Target, the pyrophosphatase PpaX from Brevibacillus: MNTCSTLLFDLDGTLLDSREGVIDAVYYTIEEHCPGLFTRGEITDRFGEALEEFLRAVEAKINEQQVQKPELPDQFKVSHWDRTAYCKDYFTYMKRHNQQVQLFPFVREGMEALKKRGFQLAVVTNKQRELALQNLEIAAILHLMDTVVTLDDVVLGKPSPEPIQKAMAILGTVPEATLMIGDSRYDLLSARAAGVRSVLLEWYGADQRIQEEPHYRFQTFQMLVDELLLASVQGKGE

Starting minibinder: SEEELAEFLEMAGFFSGGDGYFADMEYTDEEVEEVIELLGKVMPDEILQEELEFIEEAGLTNAETMFQLSNAFRQYKKEKKQ

Computed backbone of the complex, before any changes:
């Protein structure tokens, strides 16, 4: 970290806490298709589940309900469940409610401190430009970004190195002075392909599905910022 | 049709983009190969082969592959409208 001057951040799952928004999208979409099938608490308990695993749980619960309450209307039968229609409606809900934005703890404060220390800050996201800019504006952190590289700015998104390479070119930086900070396999693979060191933020604990080795790990943004600020002081004090 | 492929790929890209929970979609090798075949009918071979070379070199999973194919097709369509 001693030579780092440029920080590239993923957006969702790294700076933005999407958990409640995803739970809402799942819950309200299921409620529309199968009223009363799940409580919001039951959806919350399943957060982080693979999509196929969740879809199988829906079908199992519909079937169980049919056995116990055969008088229910046809719309509550497995034969009328349409997982494609559900997925389309979930997708639509997520896009419509993109304005529901929540930062992880200390993110704005930490970015302000990094900016004041002279770091260049950028977002590198697989999200579309309009949606990403809306999130950053609502979260009041857009003004802290020296650039924002989105899916619309590249031919290939992460895990391709292209988004990171584009951000570095705009900022006039080099791989050795750059960190890619993210929460997923896509961020680690993209950083490796670009020759950039990586940071994994583990807000929800270790993810066993991520087998790639980051250069650094932290559970919170504050831990990362504390380490970056410490390294900056030590470099100057030599 | 091209429109149906575009709608499918937009949704597949959303569920494969790595930005959310409940978004882990699994695809078989056969499903990926079918999409590649369909894209070969609507995209120039040169553009498609460039994407496929990157996918192979990077060792992408089937979900990651579907995401890259989705984005490449979206960008091709956007450029064609110009």
């Amino acid at each position: 970290m001693n030579t780092c001057s440029t920080l590239l951040f993923d957006l969702d799952g790294t700076l933005l806490d999407s958990r409640e928004g995803v739970i809402d999208a799942v819950y309200y979409t299921i409620e529309e298709h199968c009223p009363g099938l799940f409580t919001r608490g039951e959806i919350t308990d399943r957060f982080g589940e693979a999509l196929e695993e969740f879809l199988r749980a829906v079908e199992a619960k519909i079937n169980e309900q049919q056995v116990q309450k055969p008088e229910l209307p046809d719309q509550f039968k497995v034969s009328h469940w349409d997982r494609t229609a559900y997925c389309k409606d979930y997708f639509t809900y997520m896009k419509r409610h993109n304005q529901q934005v929540q930062l992880f703890p200390f993110v704005r404060e930490g970015m302000e401190a990094l900016k004041k220390r002279g770091f260049q800050l950028a977002v590198v996201t697989n999200k579309q430009r309009e949606l990403a800019l809306q999130n950053l504006e609502i979260a009041a952190i857009l003004h802290l970004m020296d650039t924002v590289v989105t899916l619309d700015d590249v031919v290939l998104g992460k895990p391709s190195p292209e988004p990171i390479q584009k951000a570095m070119a705009i900022l006039g930086t080099v791989p050795e002075a750059t960190l890619m900070i993210g929460d997923s396999r896509y961020d680690l693979l993209s950083a490796r392909a670009a020759g950039v060191r990586s940071v994994l933020l583990e807000w929800y604990g270790a993810d066993q599905r991520i087998q790639e080795e980051p250069h650094y790990r932290f559970q919170t943004f504050q831990m990362l910022v504390d380490e970056l600020l410490l390294a900056s002081v030590q470099g100057k004090g030599e | 049709s091209e429109e149906e492929l575009a709608e499918f790929l937009e949704m597949a890209g959303f569920f494969s983009g790595g930005d959310g929970y409940f978004a882990d979609m699994e695809y078989t090798d056969e499903e990926v190969e079918e999409v590649i075949e369909l894209l070969g009918k609507v995209m120039p071979d040169e553009i498609l082969q460039e994407e496929l070379e990157f996918i192979e070199e990077a060792g992408l999973t089937n979900a990651e592959t579907m995401f890259q194919l989705s984005n490449a097709f979206r960008q091709y369509k956007k450029e064609k409208k110009q």

All structures and binding changes here are computed predictions, not measurements.

Is F15R with F54L, in binder helices 1 and 3, a predicted upgrade?

Result: No, a downgrade. Binder F15 rests against target L51, C87 and Y90, and binder F54 against target S160 and P161. The variant cannot be placed reliably. A charged arginine plausibly suits the first, largely nonpolar patch poorly, but neither change is tested alone.

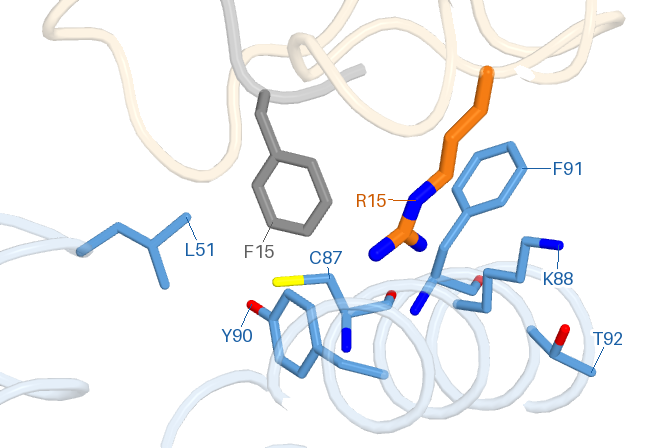
F15R overlaid on the earlier pose near L51, C87 and Y90, with the old side chain gray, the new one orange and target residues blue. Here and below, any dashes link polar atoms that lie close in one sampled model; the text follows the consensus of the predictions, so the two can differ.

In which direction is S16Q, in helix 1, expected to shift affinity?

Result: Downward. Binder S16 hydrogen-bonds to target Y186 through its backbone, which glutamine could also do. The longer side chain may not fit, though the variant's uncertain placement leaves the cause open.

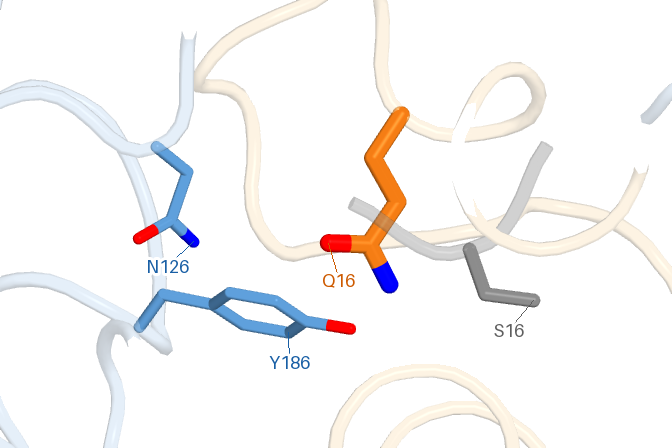
S16Q overlaid on the earlier pose near target N126 and Y186.

Does E51Y, in helix 3, show enhanced predicted affinity over the working design?

Result: No, diminished. Binder E51 lies against target L156. With tyrosine, no dependable binding arrangement emerges, so contacts cannot explain the drop.

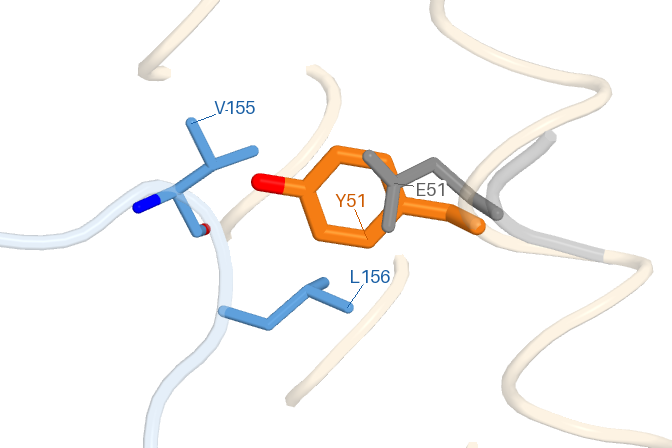
E51Y overlaid on the earlier pose near target V155 and L156.

Which way does modelled affinity move with F22Y, in the loop after helix 1?

Result: Downward. Binder F22 touches target V26 and E49, while the variant has no settled position. Tyrosine adds only a hydroxyl, which may be costly to bury there.

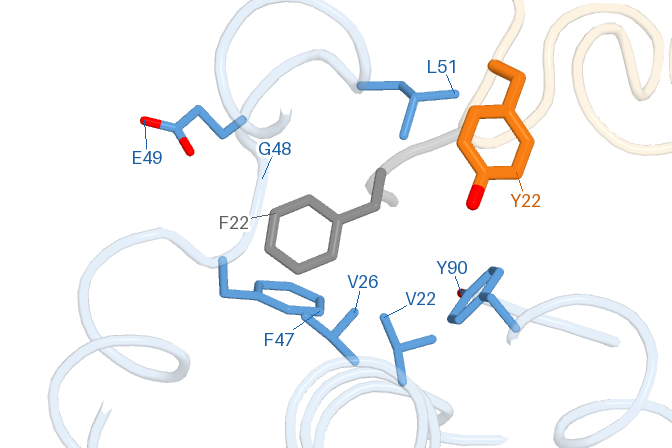
F22Y overlaid on the earlier pose near target V26, E49 and L51.

What do F54R and K81E, in helices 3 and 4, do to predicted affinity?

Result: They raise it, and both enter the working design. Binder position 54 leaves target S160 and P161, and the arginine only grazes V155 and L156. Position 81 has no lasting contact either way. Binder F22 trades packing on target E49 for a backbone hydrogen bond to it, and binder G17 loses its bond to target N126. These mixed shifts credit neither change clearly.

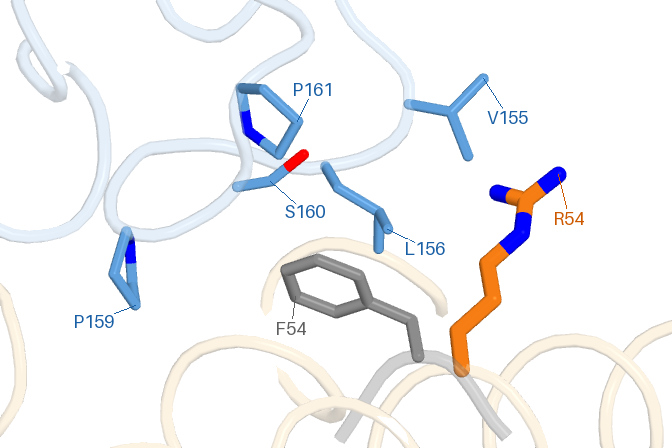
F54R beside target V155, L156, S160 and P161.

Is Y21F, in the loop after helix 1, a computed upgrade?

Result: Yes, an upgrade, and it is kept. Binder Y21 lies against target F47, G48 and Y204. Phenylalanine instead nestles among target V22, I23, V26, I43, R46 and F47, with a backbone hydrogen bond to G48. Binder F22 gives up target V22, R46 and F47 for L51 and Y90, and binder A23 pairs backbones with target E49. Removing the hydroxyl apparently lets the ring enter a greasy pocket, reseating the loop.

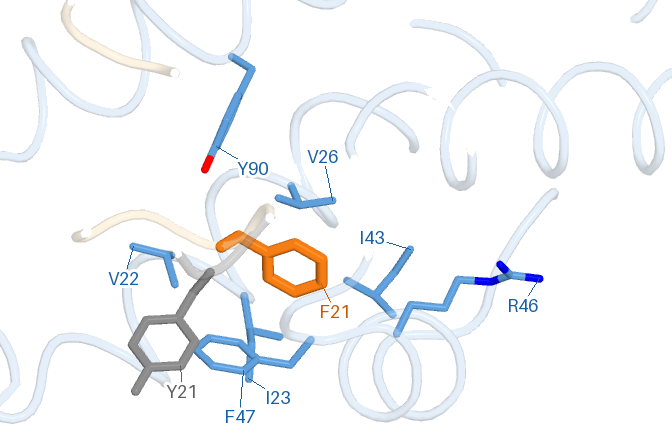
Y21F among target V22, I23, V26, I43, R46 and F47.

In which direction should A63S, in helix 4, shift predicted affinity?

Result: Upward, so S63 is carried forward. Neither alanine nor serine touches the target consistently. Binder D24 gains packing against target Y186, but any link to the serine is indirect.

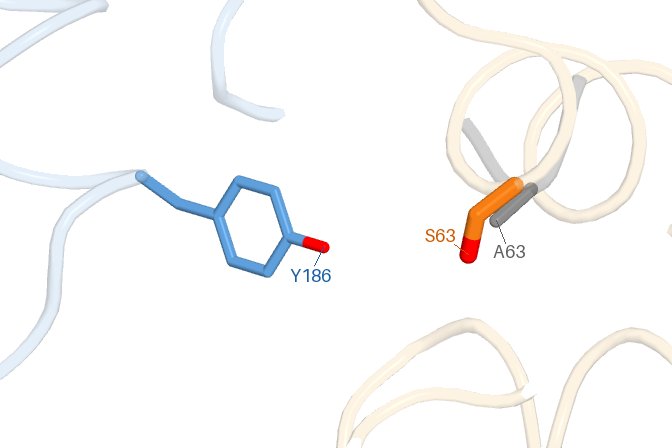
A63S with target Y186.

Does V42I, in helix 2, enhance modelled affinity over the working design?

Result: No, it diminishes it. Neither side chain holds a target contact. Binder D19 loses its hold on target Y90 and nears the like-charged target D12, while binder F21 gains a backbone bond to Y90. These distant shifts offer no clear explanation.

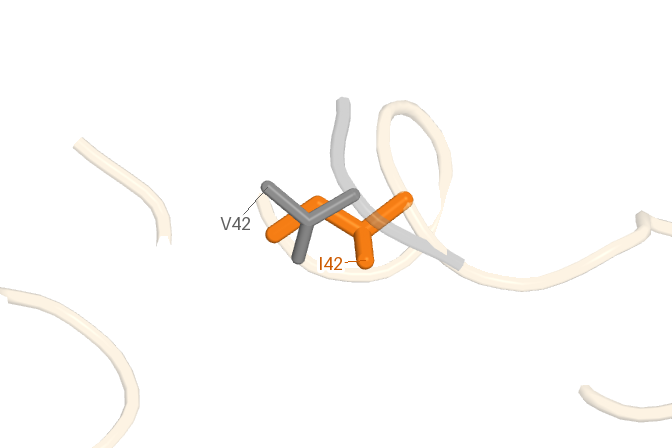
V42I, with no target residue close enough to draw.

Which way does expected affinity move with L60P, in the loop before helix 4?

Result: Downward. Binder L60 brushes target P159, and proline loses that touch. Hydrogen bonds gained from binder S16 to target Y186 and binder N71 to target V155 do not compensate. Proline's rigid backbone may distort the loop.

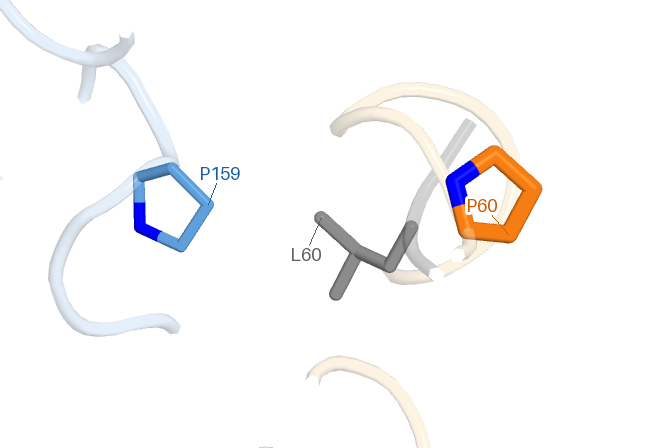
L60P near target P159.

What does F22Y, now paired with N71L in helix 4, do to predicted affinity?

Result: It lowers it sharply. Binder F22 by now sits among target V26, E49, L51, F54 and Y90, and binder N71 lies against target L151. The variant finds no credible placement. The earlier drop with F22Y alone makes the hydroxyl a suspect, but leucine's share is unknown.

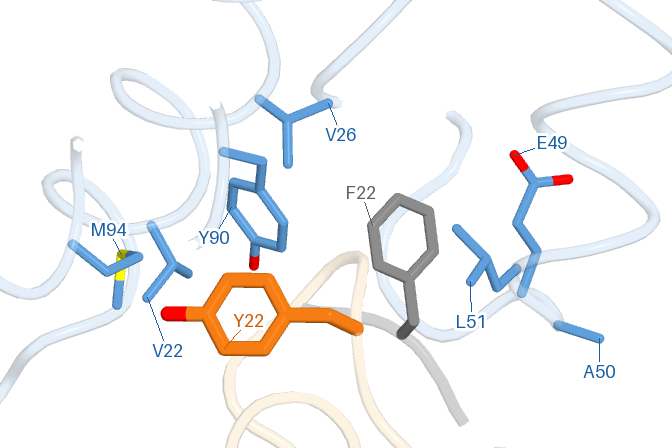
F22Y overlaid on the earlier pose near target V26, L51 and Y90.

Is G20A with D24Q, both in the loop after helix 1, a predicted upgrade?

Result: No, a major downgrade. Binder G20 skims target V22 and F47, while binder D24 packs against and hydrogen-bonds to target Y186. The variant's position is unresolved. Alanine could restrict a turn that needs glycine, or glutamine could disrupt the hydrogen bond.

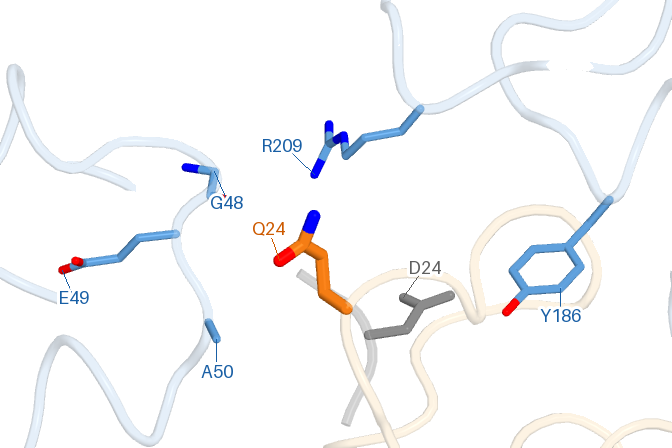
D24Q overlaid on the earlier pose near target E49, Y186 and R209.

In which direction do I47L and E51Y, both in helix 3, shift computed affinity?

Result: Upward, and both join the working design. Position 47 makes no regular target contact. Binder E51 only grazes target V155 and L156, whereas tyrosine settles onto V155, and binder R54 gains a salt bridge to target E162. Binder D24 loses packing on target Y186. Binder D19 and F21 shift as they do with V42I, so those shifts probably decide neither outcome. Since E51Y alone hurts the starting design, any benefit seems to depend on I47L or the intervening changes.

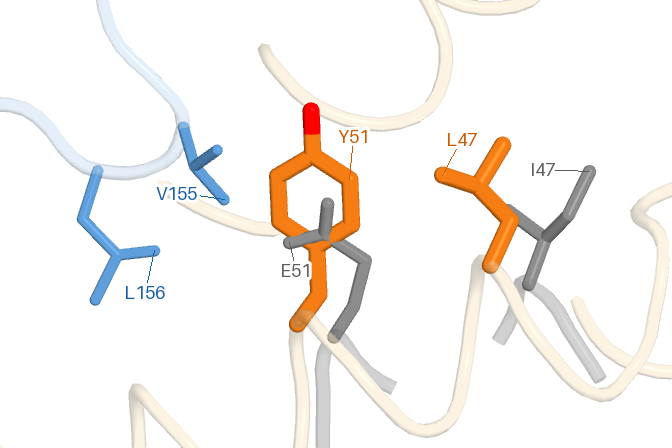
E51Y and I47L, with target V155 and L156.

Does E64F with N71M, both in helix 4, show enhanced predicted affinity?

Result: No, greatly diminished. Phenylalanine keeps binder E64's packing on target P159 and Y186 but cannot form its salt bridge with R185. Methionine, like binder N71, touches target L151. Binder I55 also loses target L156, and binder Q75 its hydrogen bonds to the backbone of target L151 and V154. Lost polar pairings probably matter, though the changes cannot be separated.

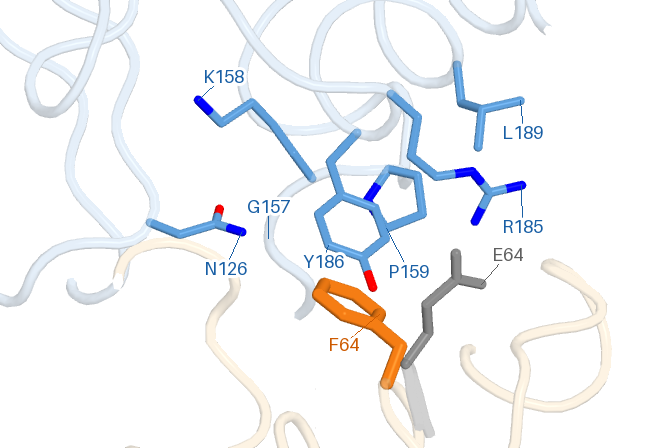
E64F near target P159, R185 and Y186.

Which way does modelled affinity move with the loop changes G20W and F22A?

Result: Steeply downward. Binder F22 fills space among target V26, L51, F54 and Y90, whereas alanine scarcely reaches E49. Tryptophan swaps binder G20's light contacts for a glancing one with target D12. Binder F21 loses target I23 and binder M11 loses target C87, despite new hydrogen bonds elsewhere. An emptied hydrophobic site and a crowded turn could both contribute.

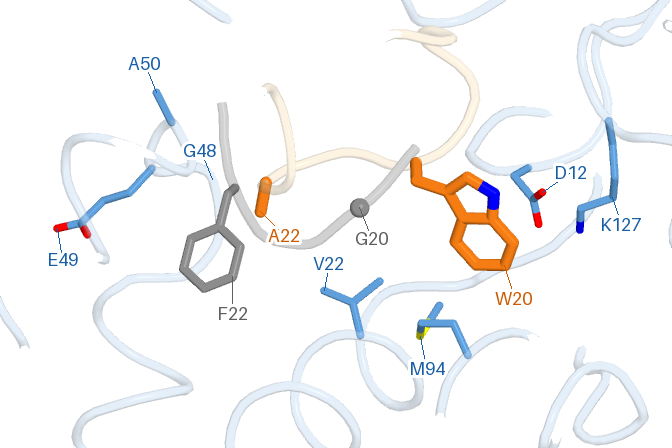
F22A and G20W near target D12, V22 and E49.

What does F21Y, in the same loop, do to expected affinity?

Result: It lowers it greatly. Binder F21 occupies the pocket lined by target V22, I23, V26, I43, R46 and F47, and restoring tyrosine leaves no trustworthy pose. This mirrors Y21F, supporting the inference that the pocket disfavors a hydroxyl.

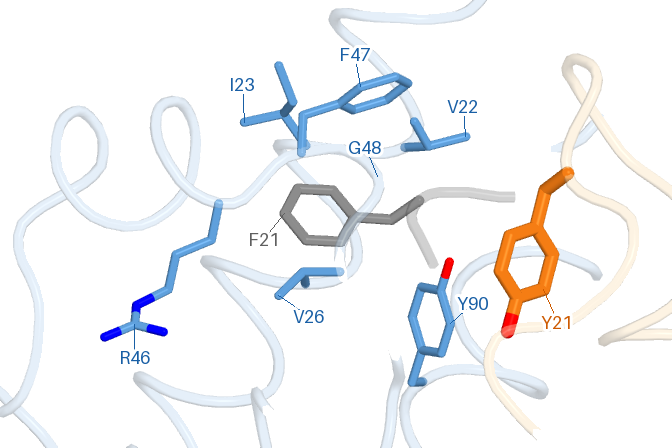
F21Y overlaid on the earlier pose near target V22, I23, V26 and F47.

Is F14T with Y51F, in helices 1 and 3, a modelled upgrade?

Result: No, a downgrade. Binder F14 spans target Y90, F91 and M94, but the smaller threonine reaches only F91. Binder F21 also loses its backbone bond to Y90. Either ring at binder position 51 rests on target V155, making F14T the likelier cause, though it is not isolated.

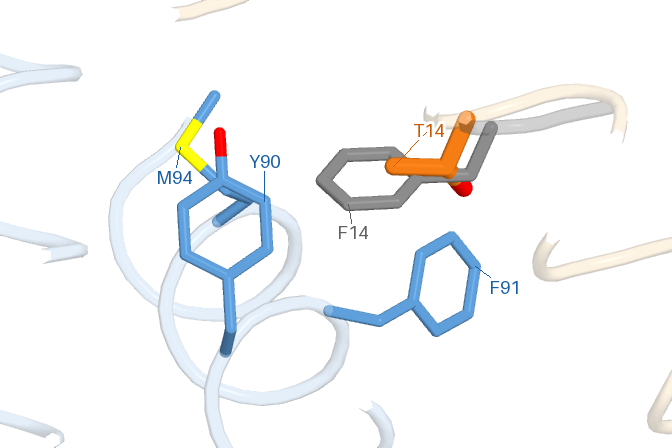
F14T beside target Y90, F91 and M94.

In which direction do R54K and K78Q, in helices 3 and 4, shift predicted affinity?

Result: Neither direction; it is about the same, and the working design stays. Lysine keeps binder R54's packing on target V155 and L156 but loses the salt bridge to E162. Glutamine replaces binder K78's salt bridge to target D152 with a faint touch. Binder D24 regains packing on target Y186. Both bridges seem dispensable, perhaps because binder R74 still pairs with D152.

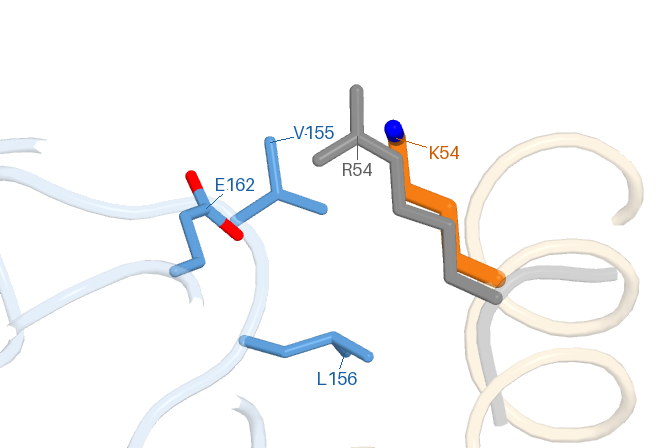
R54K near target V155, L156 and E162.

Does F15M with S16Y, both in helix 1, enhance computed affinity over the working design?

Result: No, it diminishes it severely. Binder F15 covers target L51, C87 and Y90, and binder S16 lightly meets target Y186. The variant cannot be positioned with confidence. Losing the ring at 15 or adding bulk at 16 would each fit the earlier variants at these positions.

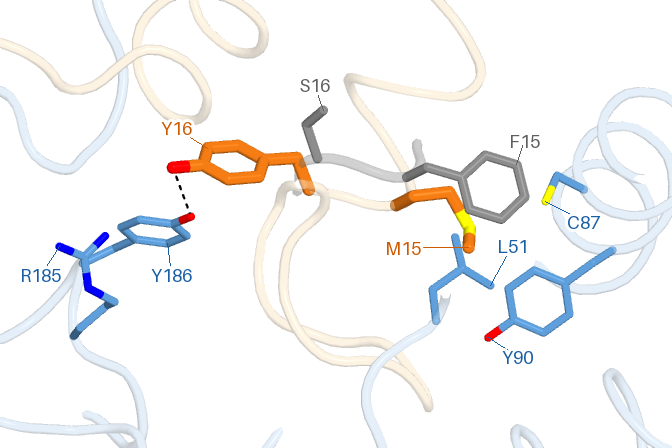
F15M and S16Y overlaid on the earlier pose near target L51, C87, Y90 and Y186.

The best design carries Y21F, I47L, E51Y, F54R, A63S and K81E, and is predicted to bind far better than the start, with a confidently modelled interface.

Final sequence: SEEELAEFLEMAGFFSGGDGFFADMEYTDEEVEEVIELLGKVMPDELLQEYLERIEEAGLTNSETMFQLSNAFRQYKKEKEQ

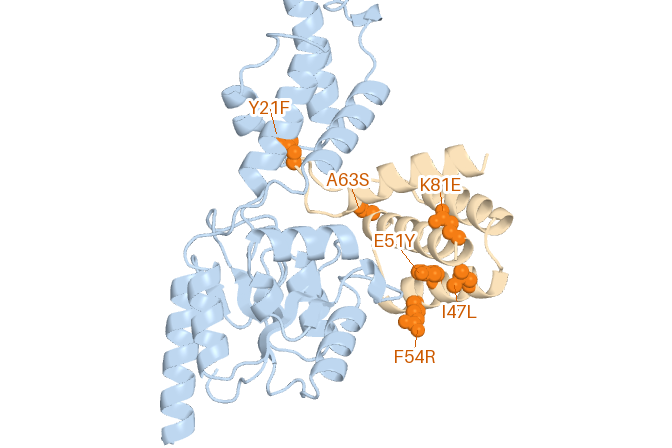
The final complex, target pale blue and binder pale orange, with side chains that differ from the start as orange spheres.

What does this target want from a binder? Above all, the predictions favor phenylalanines at binder positions 21 and 22. The first fills the pocket around target V22, I23, V26, I43 and F47, and the second lies against target V26, L51, F54 and Y90. The loop's backbone also hydrogen-bonds to target G48 and E49. Binder M11, F14 and F15 extend the nonpolar cover over target C87, Y90, F91 and M94.

Across the interface, the predictions favor an acidic binder residue at 64 facing target R185, with polar Q68 and Q75 bonding to the target backbone. Binder Y51 and R54 suit target V155 and L156, although the tyrosine's value depends on context. The salt bridges from binder 54 and 78 look optional.

The predictions argue against tyrosine at binder 21 or 22, a larger residue at 16 and proline at 60. On the weaker evidence of paired changes, they also discourage replacing binder F14, F15, G20, D24, E64 or N71.